Researcher: The target is an SCP2 sterol-binding domain-containing protein from Chloroflexota: MVERFDPEKVAGIDAAIQFDLSGDGGGMYWLRIAPSGVQTGEGSVDSPKMTLKASADDFATMIGGGLNPMQAFMTGKIKIQGDTGLALKLMPMING

The starting design is a nanobody of 118 residues: QWQLVESGGGLVQAGGSLRLSCTASGFTSPILLTGWYRQTAGNEREWVAFIDYTGETSYADSVKGRFTISRDNAKNTVYLQMNSLKPEDTAVYYCATRLDIENPRIHWGQGTPVTVSS

Co-folded model of the target and the binder:
């Protein structure tokens, strides 16, 4: 996950992001983007700027390049709660 | 009431070009994502291209390098420039929009038919 974020593309973002992945291989994960760098971990964060919900299978396919993030968002395969602008800014970054 | 009006479809020979337009009106919220889908008889609609409100674009592999999506905010219009058209591009092309980050409701246009003859 962290390897897919270009430091230049994350400039100006300071936010905690929650991932809530359902199904086999799922779980709770977090991503912290800050001026100091990008970190990730397992578990929940308090008051995330946004939460992304998806099945673990759909998320894995999306990270691997087999599911376009804008299509996934348009069709509801990924669901987003929280900051809309942050969510749309991050979607192009998911595939690299 | 809101409207999405597609135009620009028609009949064109293989290798030719068409420009589709999708003009939005009457929406009470900003449009987050606009896309083009296409559908052939007996099949589900397949996505073609997307543009979001920040201007970021994405394309299906089958159209990369041939199709370009763009937006004119002054006219509330999204365009799909289709170059190097092939018979397999024959379909009804639909404009679709998404307004709400949490609710996955898609607002669809009426469709504009495109026929590419060999």
């Amino acid at each position: 996950m962290v390897e897919r974020f270009d430091p230049e593309k994350v400039a100006g973002i300071d936010a905690a992001i929650q991932f809530d992945l359902s199904g086999d291989g799922g779980g709770m994960y977090w991503l912290r983007i800050a001026p100091s760098g990008v970190q990730t971990g397992e578990g929940s964060v308090d008051s995330p700027k946004m939460t992304l919900k998806a099945s673990a299978d759909d998320f894995a396919t999306m990270i691997g390049g087999g599911l376009n993030p804008m299509q996934a968002f348009m069709t509801g395969k990924i669901k987003i709660q929280g900051d809309t602008g942050l969510a749309l800014k991050l979607m192009p970054m998911i595939n690299g | 009431q809101w409207q999405l009006v597609e135009s620009g479809g028609g009949l064109v020979q293989a290798g030719g070009s068409l420009r589709l337009s999708c003009t939005a009106s009457g929406f009470t919220s900003p449009i987050l994502l606009t896309g083009w889908y296409r559908q052939t008889a007996g099949n589900e609609r397949e996505w073609v291209a997307f543009i979001d409100y920040t201007g970021e674009t994405s394309y299906a592999d089958s159209v990369k390098g041939r199709f370009t999506i763009s937006r004119d905010n002054a006219k509330n219009t999204v365009y799909l420039q289709m170059n190097s058209l092939k018979p397999e591009d024959t379909a009804v092309y639909y404009c679709a929009t998404r307004l709400d980050i949490e609710n996955p409701r898609i607002h669809w246009g009426q469709g504009t038919p495109v026929t590419v003859s060999s």

How does it sit on the target?

Modeller: The structures and outcomes here are all predictions, with no measurements behind them. Numbering runs sequentially along each chain, not by an antibody scheme. The binder covers a largely helical, hydrophobic surface. Its Leu33, Phe50, Arg98 and Ile106 gather around the target patch of Met70, Phe73 and Met74. Binder Trp47 and Ser58 meet a polar edge formed by target Asn68 and Gln71, while binder Leu32 and Tyr53 rest on target Leu88.

Researcher: Binder Leu32 in CDR1 touches target Thr84 and Leu88. Does Leu32→Phe make a better or a worse binder?

Modeller: A worse one, by prediction, so leucine stays. No reliable pose emerges to show the new contacts, but a rigid aromatic ring may be too bulky for this spot.

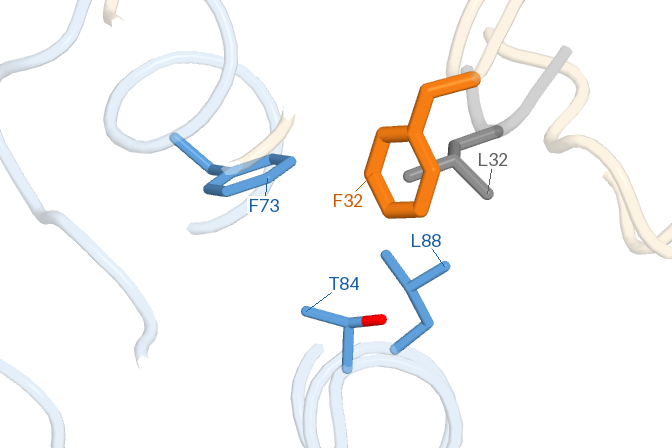
Leu32→Phe is shown near target Phe73, Thr84 and Leu88, with the old side chain gray, the new one orange and target residues blue. Each close-up shows one of several predicted models, with close polar atoms joined by dashes; the text follows the consensus of the predictions, so the two can differ.

Researcher: Binder Leu33 lies against target Met70, Phe73 and Met74. After Leu33→Arg, does the binder attach better?

Modeller: No, it is predicted to attach far less well, and its placement is uncertain. The likely problem is burying a charge among hydrophobic side chains that cannot make up for the water it loses.

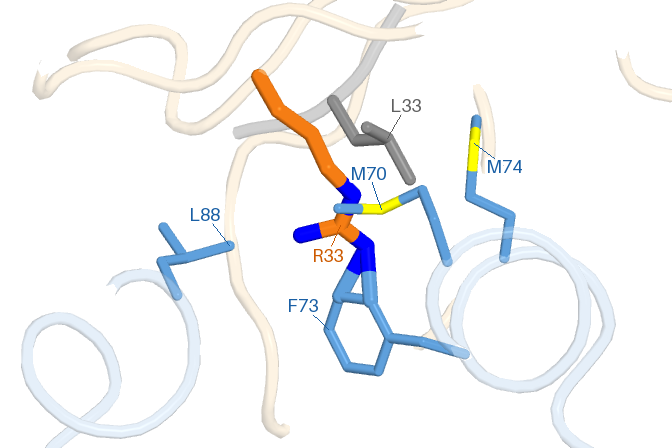
Leu33→Arg is shown with target Met70, Phe73 and Met74.

Researcher: Binder Tyr53 in CDR2 rests on target Leu88. Binder Arg98 in CDR3 lies along target Phe73 and Met74 and hydrogen-bonds to the Phe73 backbone. Does Tyr53→Trp + Arg98→Val enhance affinity over the running best?

Modeller: No, predicted affinity is diminished, with no dependable pose. Valine's side chain cannot supply that hydrogen bond, which may explain the loss, though this design does not separate the mutations.

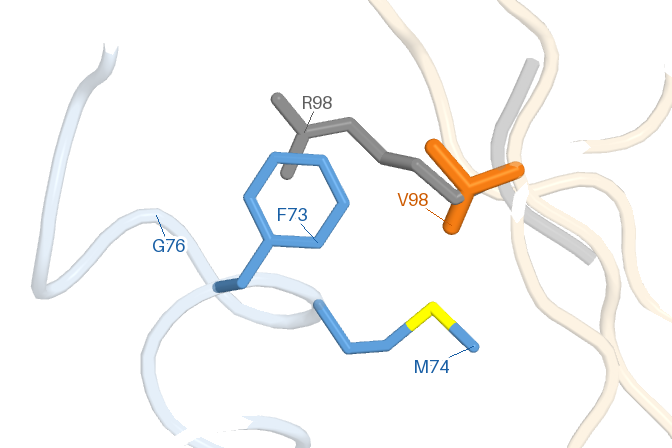
Arg98→Val is laid onto the earlier design's pose, beside target Phe73, Met74 and Gly76.

Researcher: What does Arg98→Ser alone do to binding, at that same contact with target Phe73 and Met74?

Modeller: Predicted binding becomes weaker, and the new contacts are unresolved. Serine can donate a hydrogen bond, but is probably too short to reach the target backbone.

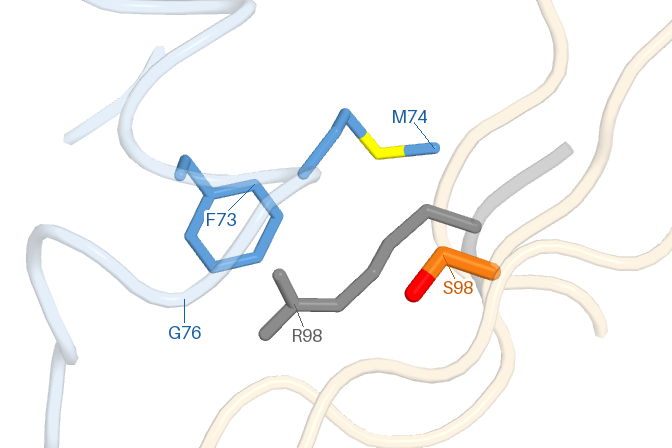
Arg98→Ser is shown with target Phe73, Met74 and Gly76.

Researcher: Binder Thr34 in CDR1 only grazes target Met74, while binder Ile106 in CDR3 sits against it. Is the binder better or worse with Thr34→Val + Ile106→Trp?

Modeller: Far worse in the prediction, and it cannot be placed with confidence. Valine is about threonine's size, so crowding by the large tryptophan is a plausible cause, but losing the threonine hydroxyl could matter too.

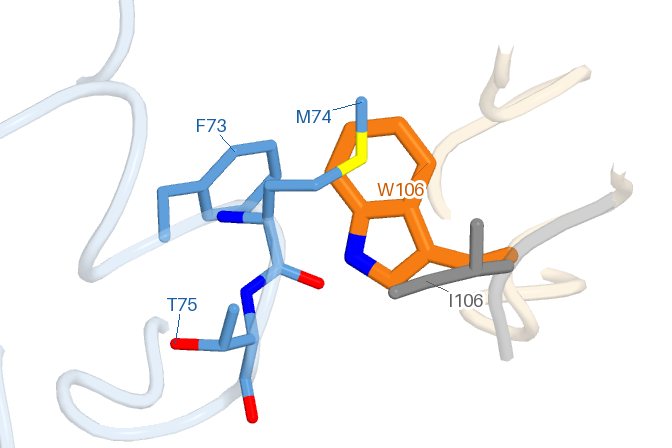
Ile106→Trp is laid onto the earlier design's pose, beside target Phe73, Met74 and Thr75.

Researcher: Binder Thr97 in CDR3 makes only marginal contact with target Met74. Does the binder attach better after Thr97→Ala?

Modeller: No, it is expected to attach about as before, so the mutation is not kept. Alanine skims Met74 too, suggesting that threonine's hydroxyl and branching add little here.

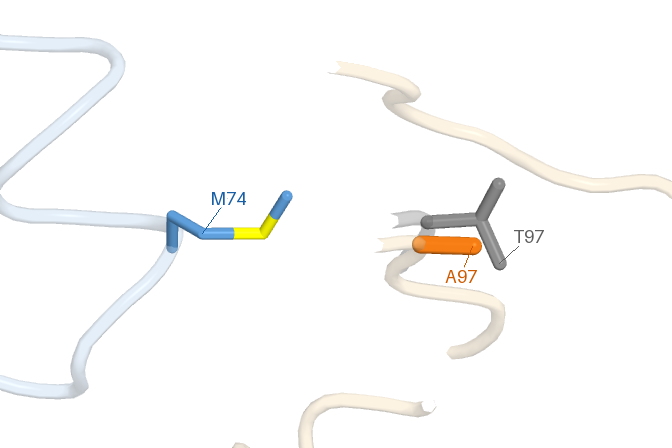
Thr97→Ala is shown with target Met74.

Researcher: Binder Ile101 in CDR3 nestles against target Phe73, Ile80 and Thr84. Does the combination Thr97→Ala + Ile101→Leu enhance affinity?

Modeller: No, computed affinity is diminished, and the pose is uncertain. Since Thr97→Ala alone is about neutral, suspicion falls on Ile101→Leu. Leucine has the same size but branches farther from the backbone, so this site may be sensitive to shape.

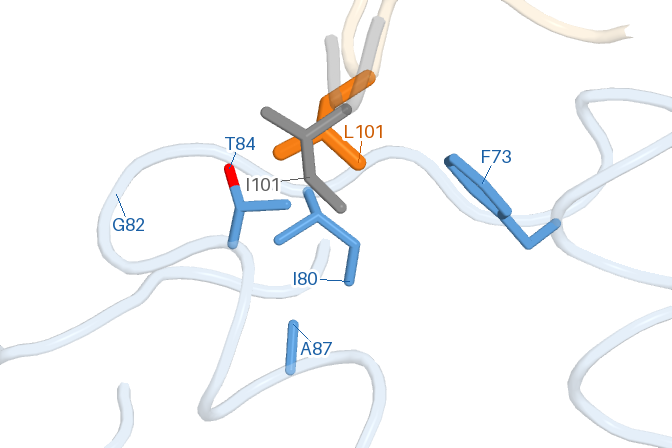
Ile101→Leu is shown with target Phe73, Ile80 and Thr84.

Researcher: What consequence does Arg98→Phe have, replacing the binder arginine that lies along target Phe73 and Met74?

Modeller: Modelled binding becomes weaker, with no trustworthy arrangement of the chains. A ring might seem suited to those hydrophobic neighbours, but it probably cannot make up for the backbone hydrogen bond.

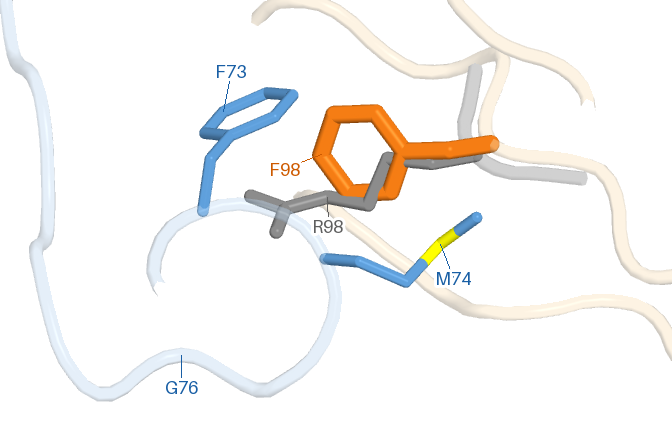
Arg98→Phe is laid onto the earlier design's pose, beside target Phe73, Met74 and Gly76.

Researcher: Binder Gly35 in CDR1 brushes target Met74, and binder Asp52 in CDR2 leans on target Met70. Does Gly35→Ala + Asp52→Gly give a better or a worse binder?

Modeller: Neither; it is predicted to stay comparable, and the pair is not kept. Ala35 still brushes Met74, while Gly52 gives up Met70 and just reaches target Leu88. Binder Leu32 gains target Phe73 and binder Tyr53 gains target Thr84, but binder Leu33 loses Met70. These shifts may cancel out.

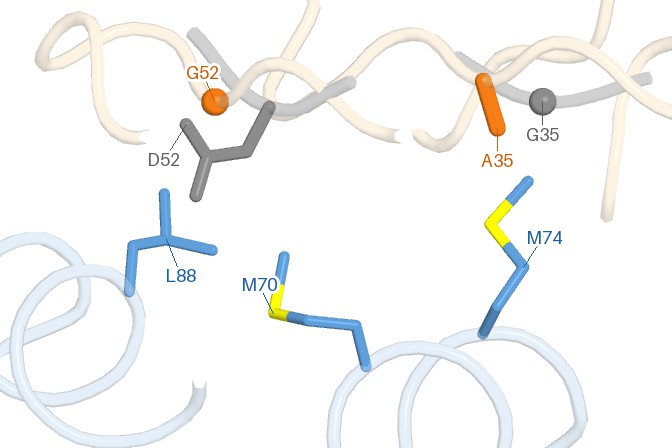
Gly35→Ala + Asp52→Gly is shown with target Met70, Met74 and Leu88.

Researcher: Binder Ser58 in CDR2 hydrogen-bonds to target Asn68, and binder Thr97 skims target Met74. Does Ser58→Arg + Thr97→Ser improve attachment?

Modeller: No, the binder is expected to attach less well, and its contacts cannot be read reliably. Position 97 tolerates alanine, so the likelier cause is a long arginine disturbing a short polar contact, though that mutation is not isolated.

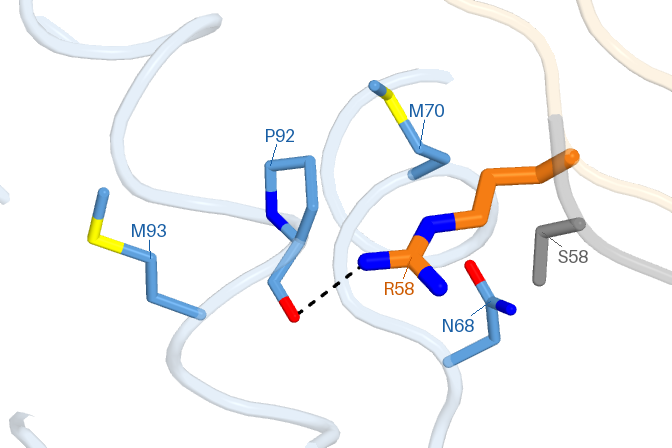
Ser58→Arg is shown with target Asn68, Met70, Pro92 and Met93.

Researcher: Binder Phe50 in CDR2 presses against target Met70, Gln71 and Met74, while binder Glu102 in CDR3 hardly reaches target Ile80 and Gln81. Does Phe50→Tyr + Glu102→Met enhance affinity?

Modeller: No, predicted affinity is greatly diminished, with no settled pose. Tyrosine may push a hydroxyl into a snug, largely nonpolar contact. Removing the glutamate's charge could also contribute.

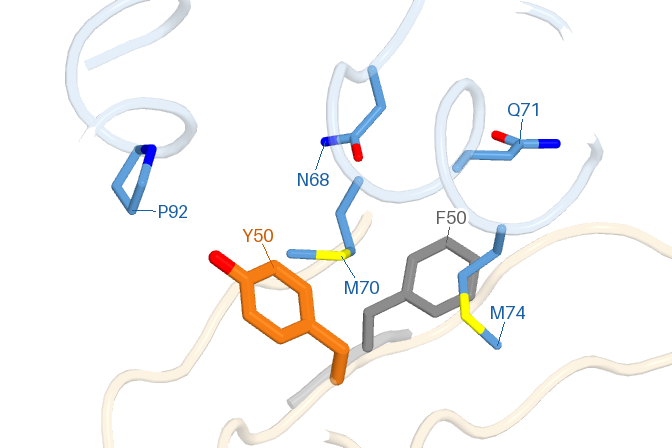
Phe50→Tyr is shown with target Met70, Gln71 and Met74.

Researcher: Arg98→Leu puts an aliphatic side chain at the binder's contact with target Phe73 and Met74. What happens to binding?

Modeller: It is computed to weaken, leaving the geometry unclear. Leucine can mimic part of arginine's hydrocarbon stem, so the result suggests that reach and the polar tip matter.

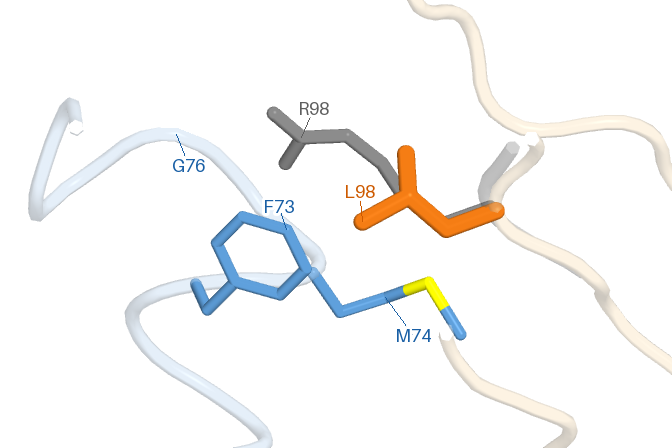
Arg98→Leu is laid onto the earlier design's pose, beside target Phe73, Met74 and Gly76.

Researcher: And Arg98→Ala, which leaves a methyl group at that contact: a better or a worse binder?

Modeller: A worse one, as modelled, without a credible pose. Alanine presumably sacrifices both the packing and the hydrogen bond. The starting design remains the running best.

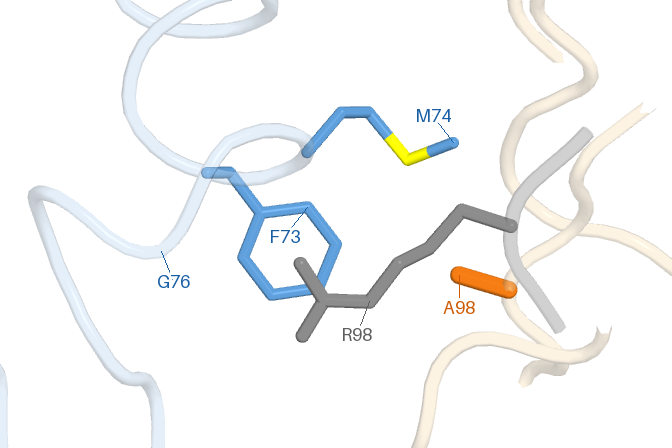
Arg98→Ala is shown with target Phe73, Met74 and Gly76.

Researcher: Binder Thr54 in CDR2 has no consistent contact with the target. After Thr54→Leu, does the binder attach better?

Modeller: Yes, it is predicted to attach better, and this design becomes the running best. Leu54 now rests against target Leu88. The longer, nonpolar side chain probably extends the hydrophobic interface from a position that had little to lose.

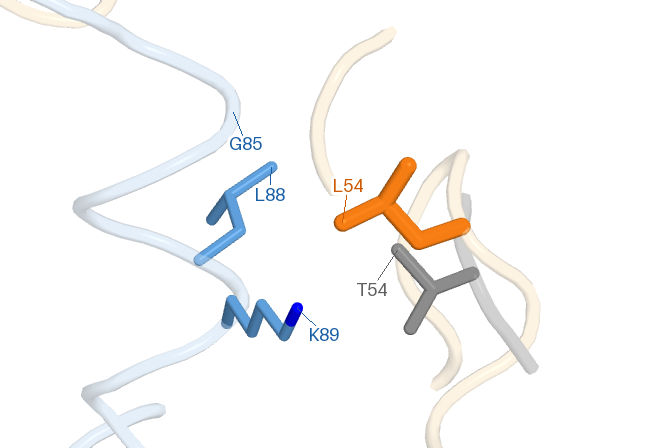
Thr54→Leu is shown with target Gly85, Leu88 and Lys89.

Researcher: With Leu54 in place, binder Arg98 still contacts target Phe73 and Met74 and bonds to the Phe73 backbone. Does Arg98→Val enhance affinity over this running best?

Modeller: No, predicted affinity is sharply diminished, and the binder has no clear placement. Here valine is the only mutation, so the loss belongs to it, probably because it is short and has no side-chain hydrogen-bond donor.

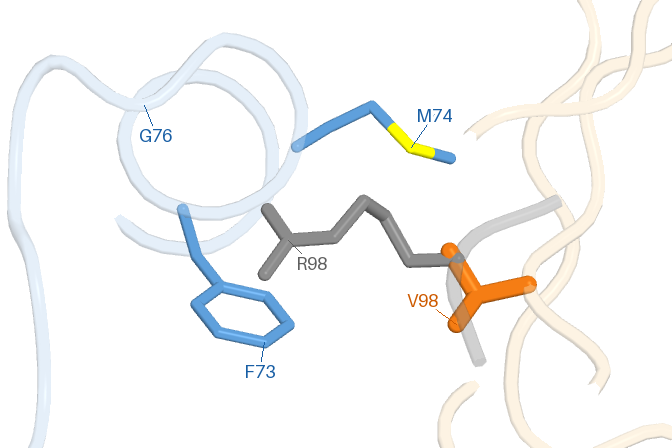
Arg98→Val is laid onto the earlier design's pose, near target Phe73, Met74 and Gly76.

Researcher: In the running best, binder Leu32 touches target Thr84, and binder Ile106 touches target Met74. What does Leu32→Ile + Ile106→Val do to binding?

Modeller: Predicted binding becomes stronger, and both mutations join the running best. Ile32 keeps Thr84 and adds target Phe73, while the smaller Val106 retains Met74. Compact branched side chains may fit these sites better, though neither mutation can take the credit alone.

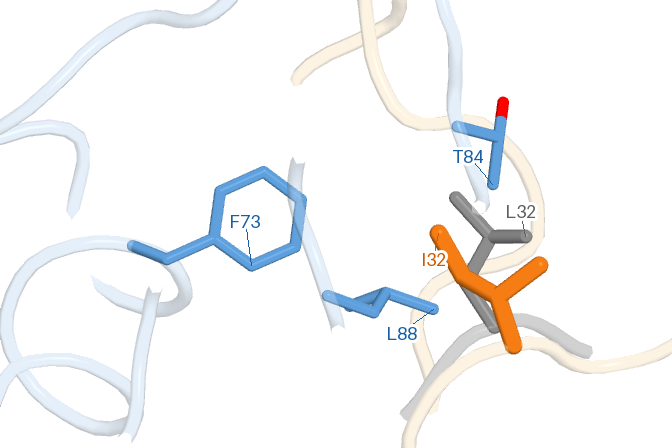
Leu32→Ile is shown with target Phe73, Thr84 and Leu88.

Researcher: Binder Ile101 now meets target Phe73, Ile80, Thr84 and Ala87, and binder Arg98 keeps its packing and backbone bond. Is the binder better or worse with Arg98→Lys + Ile101→Val?

Modeller: Far worse, by prediction. Lys98 still lies against target Phe73 and Met74 but lacks the hydrogen bond, and Val101 has no lasting target contact. Binder Tyr53 gains target Gly85, but other contacts of the running best disappear: binder Tyr37 leaves target Gln71, and binder Glu102 loses its hydrogen bond to the target Gly82 backbone. Together these conservative mutations seem to loosen CDR3, though their shares cannot be separated.

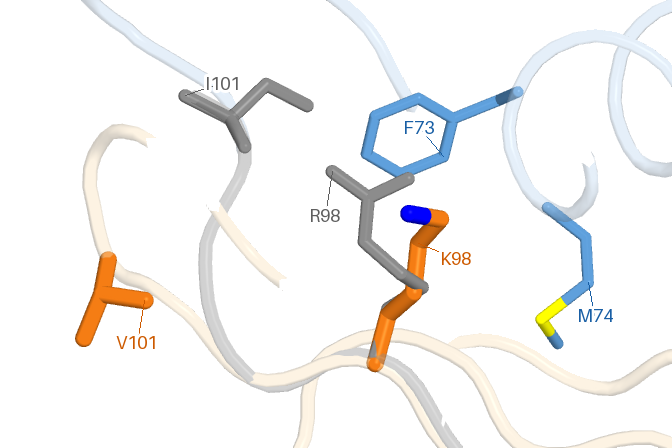
Arg98→Lys + Ile101→Val is shown near target Phe73 and Met74, with the old binder laid onto the new pose.

Researcher: Binder Ser58 still hydrogen-bonds to target Asn68. Does the binder attach better after Ser58→Asp?

Modeller: No, it is modelled to attach less well, so serine stays. Asp58 keeps the bond, and binder Ile101 gains target Leu88. However, binder Asp52, Leu54 and Glu56 lose target Met70, Leu88 and Pro92, respectively. Another negative charge in an already acidic CDR2 may shift the loop.

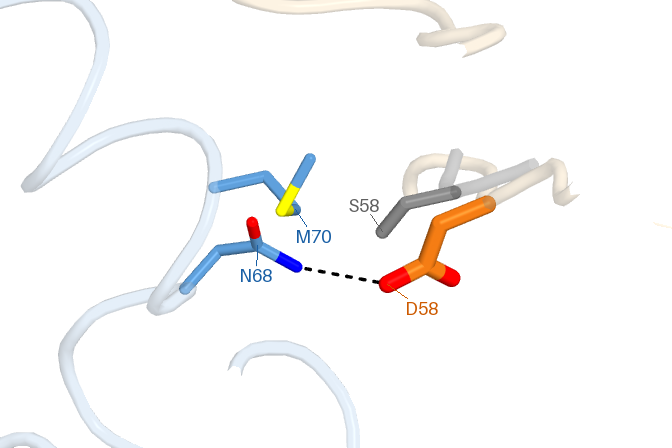
Ser58→Asp is shown with target Asn68 and Met70.

Researcher: Binder Tyr53 lies against target Leu88. Does Tyr53→Ser enhance affinity over the running best?

Modeller: Yes, predicted affinity is enhanced, and the mutation is carried forward. Ser53 only grazes Leu88, so the contacts do not explain the gain. Possibly the bulky ring is unnecessary once binder Leu54 covers that target residue.

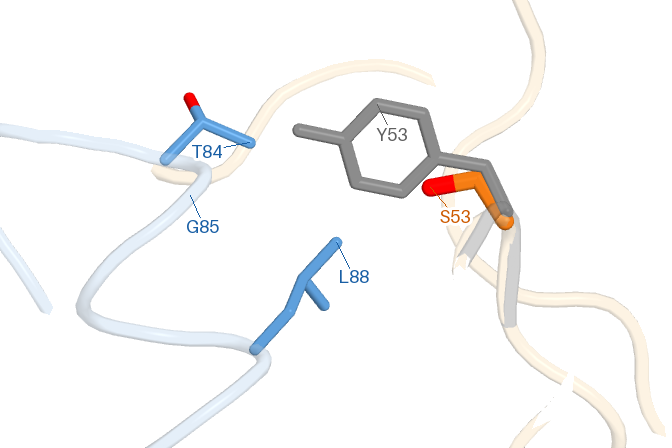
Tyr53→Ser is shown with target Thr84, Gly85 and Leu88.

Researcher: Which design ranks best overall?

Modeller: The one carrying Leu32→Ile + Tyr53→Ser + Thr54→Leu + Ile106→Val. It is predicted to bind far better than the start, with moderate confidence in the modelled interface. Its sequence is: QWQLVESGGGLVQAGGSLRLSCTASGFTSPIILTGWYRQTAGNEREWVAFIDSLGETSYADSVKGRFTISRDNAKNTVYLQMNSLKPEDTAVYYCATRLDIENPRVHWGQGTPVTVSS

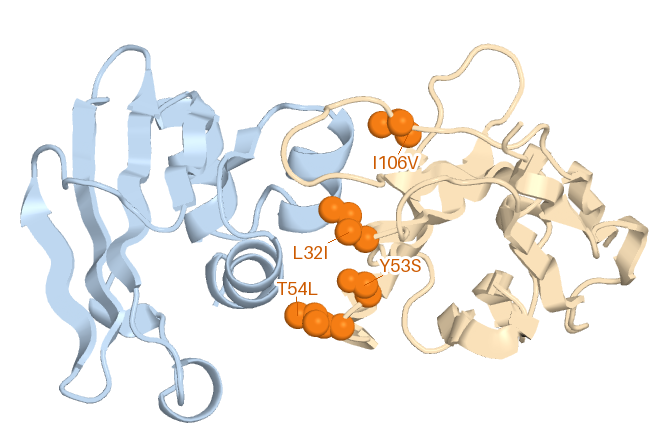
The whole final complex is shown with the target pale blue, the binder pale orange and the side chains that differ from the start as orange spheres.

Researcher: What does this target want from a binder?

Modeller: The predictions favor closely fitted hydrophobic cover over target Met70, Phe73 and Met74, supplied by binder Ile32, Leu33, Phe50 and Val106. Binder Ile101 extends that cover to target Ile80, Thr84 and Ala87. Arginine is preferred at binder position 98 over every replacement considered, probably because it combines packing with a hydrogen bond to the target Phe73 backbone. Near target Leu88, the favored pairing is leucine at binder position 54 with a small serine at 53.

Around that core, the best model has polar contacts from binder Ser58 to target Asn68, binder Tyr37 to target Gln71, and binder Glu102 to the target Gly82 backbone.

On the binder, the predictions argue against replacing Arg98, and against arginine at 33, phenylalanine at 32 or aspartate at 58. Tyrosine at 50, arginine at 58, tryptophan at 106 and leucine or valine at 101 also look unfavorable, though they appear only alongside other mutations. Overall, the predictions favor matching the shape of this hydrophobic surface over adding bulk to it.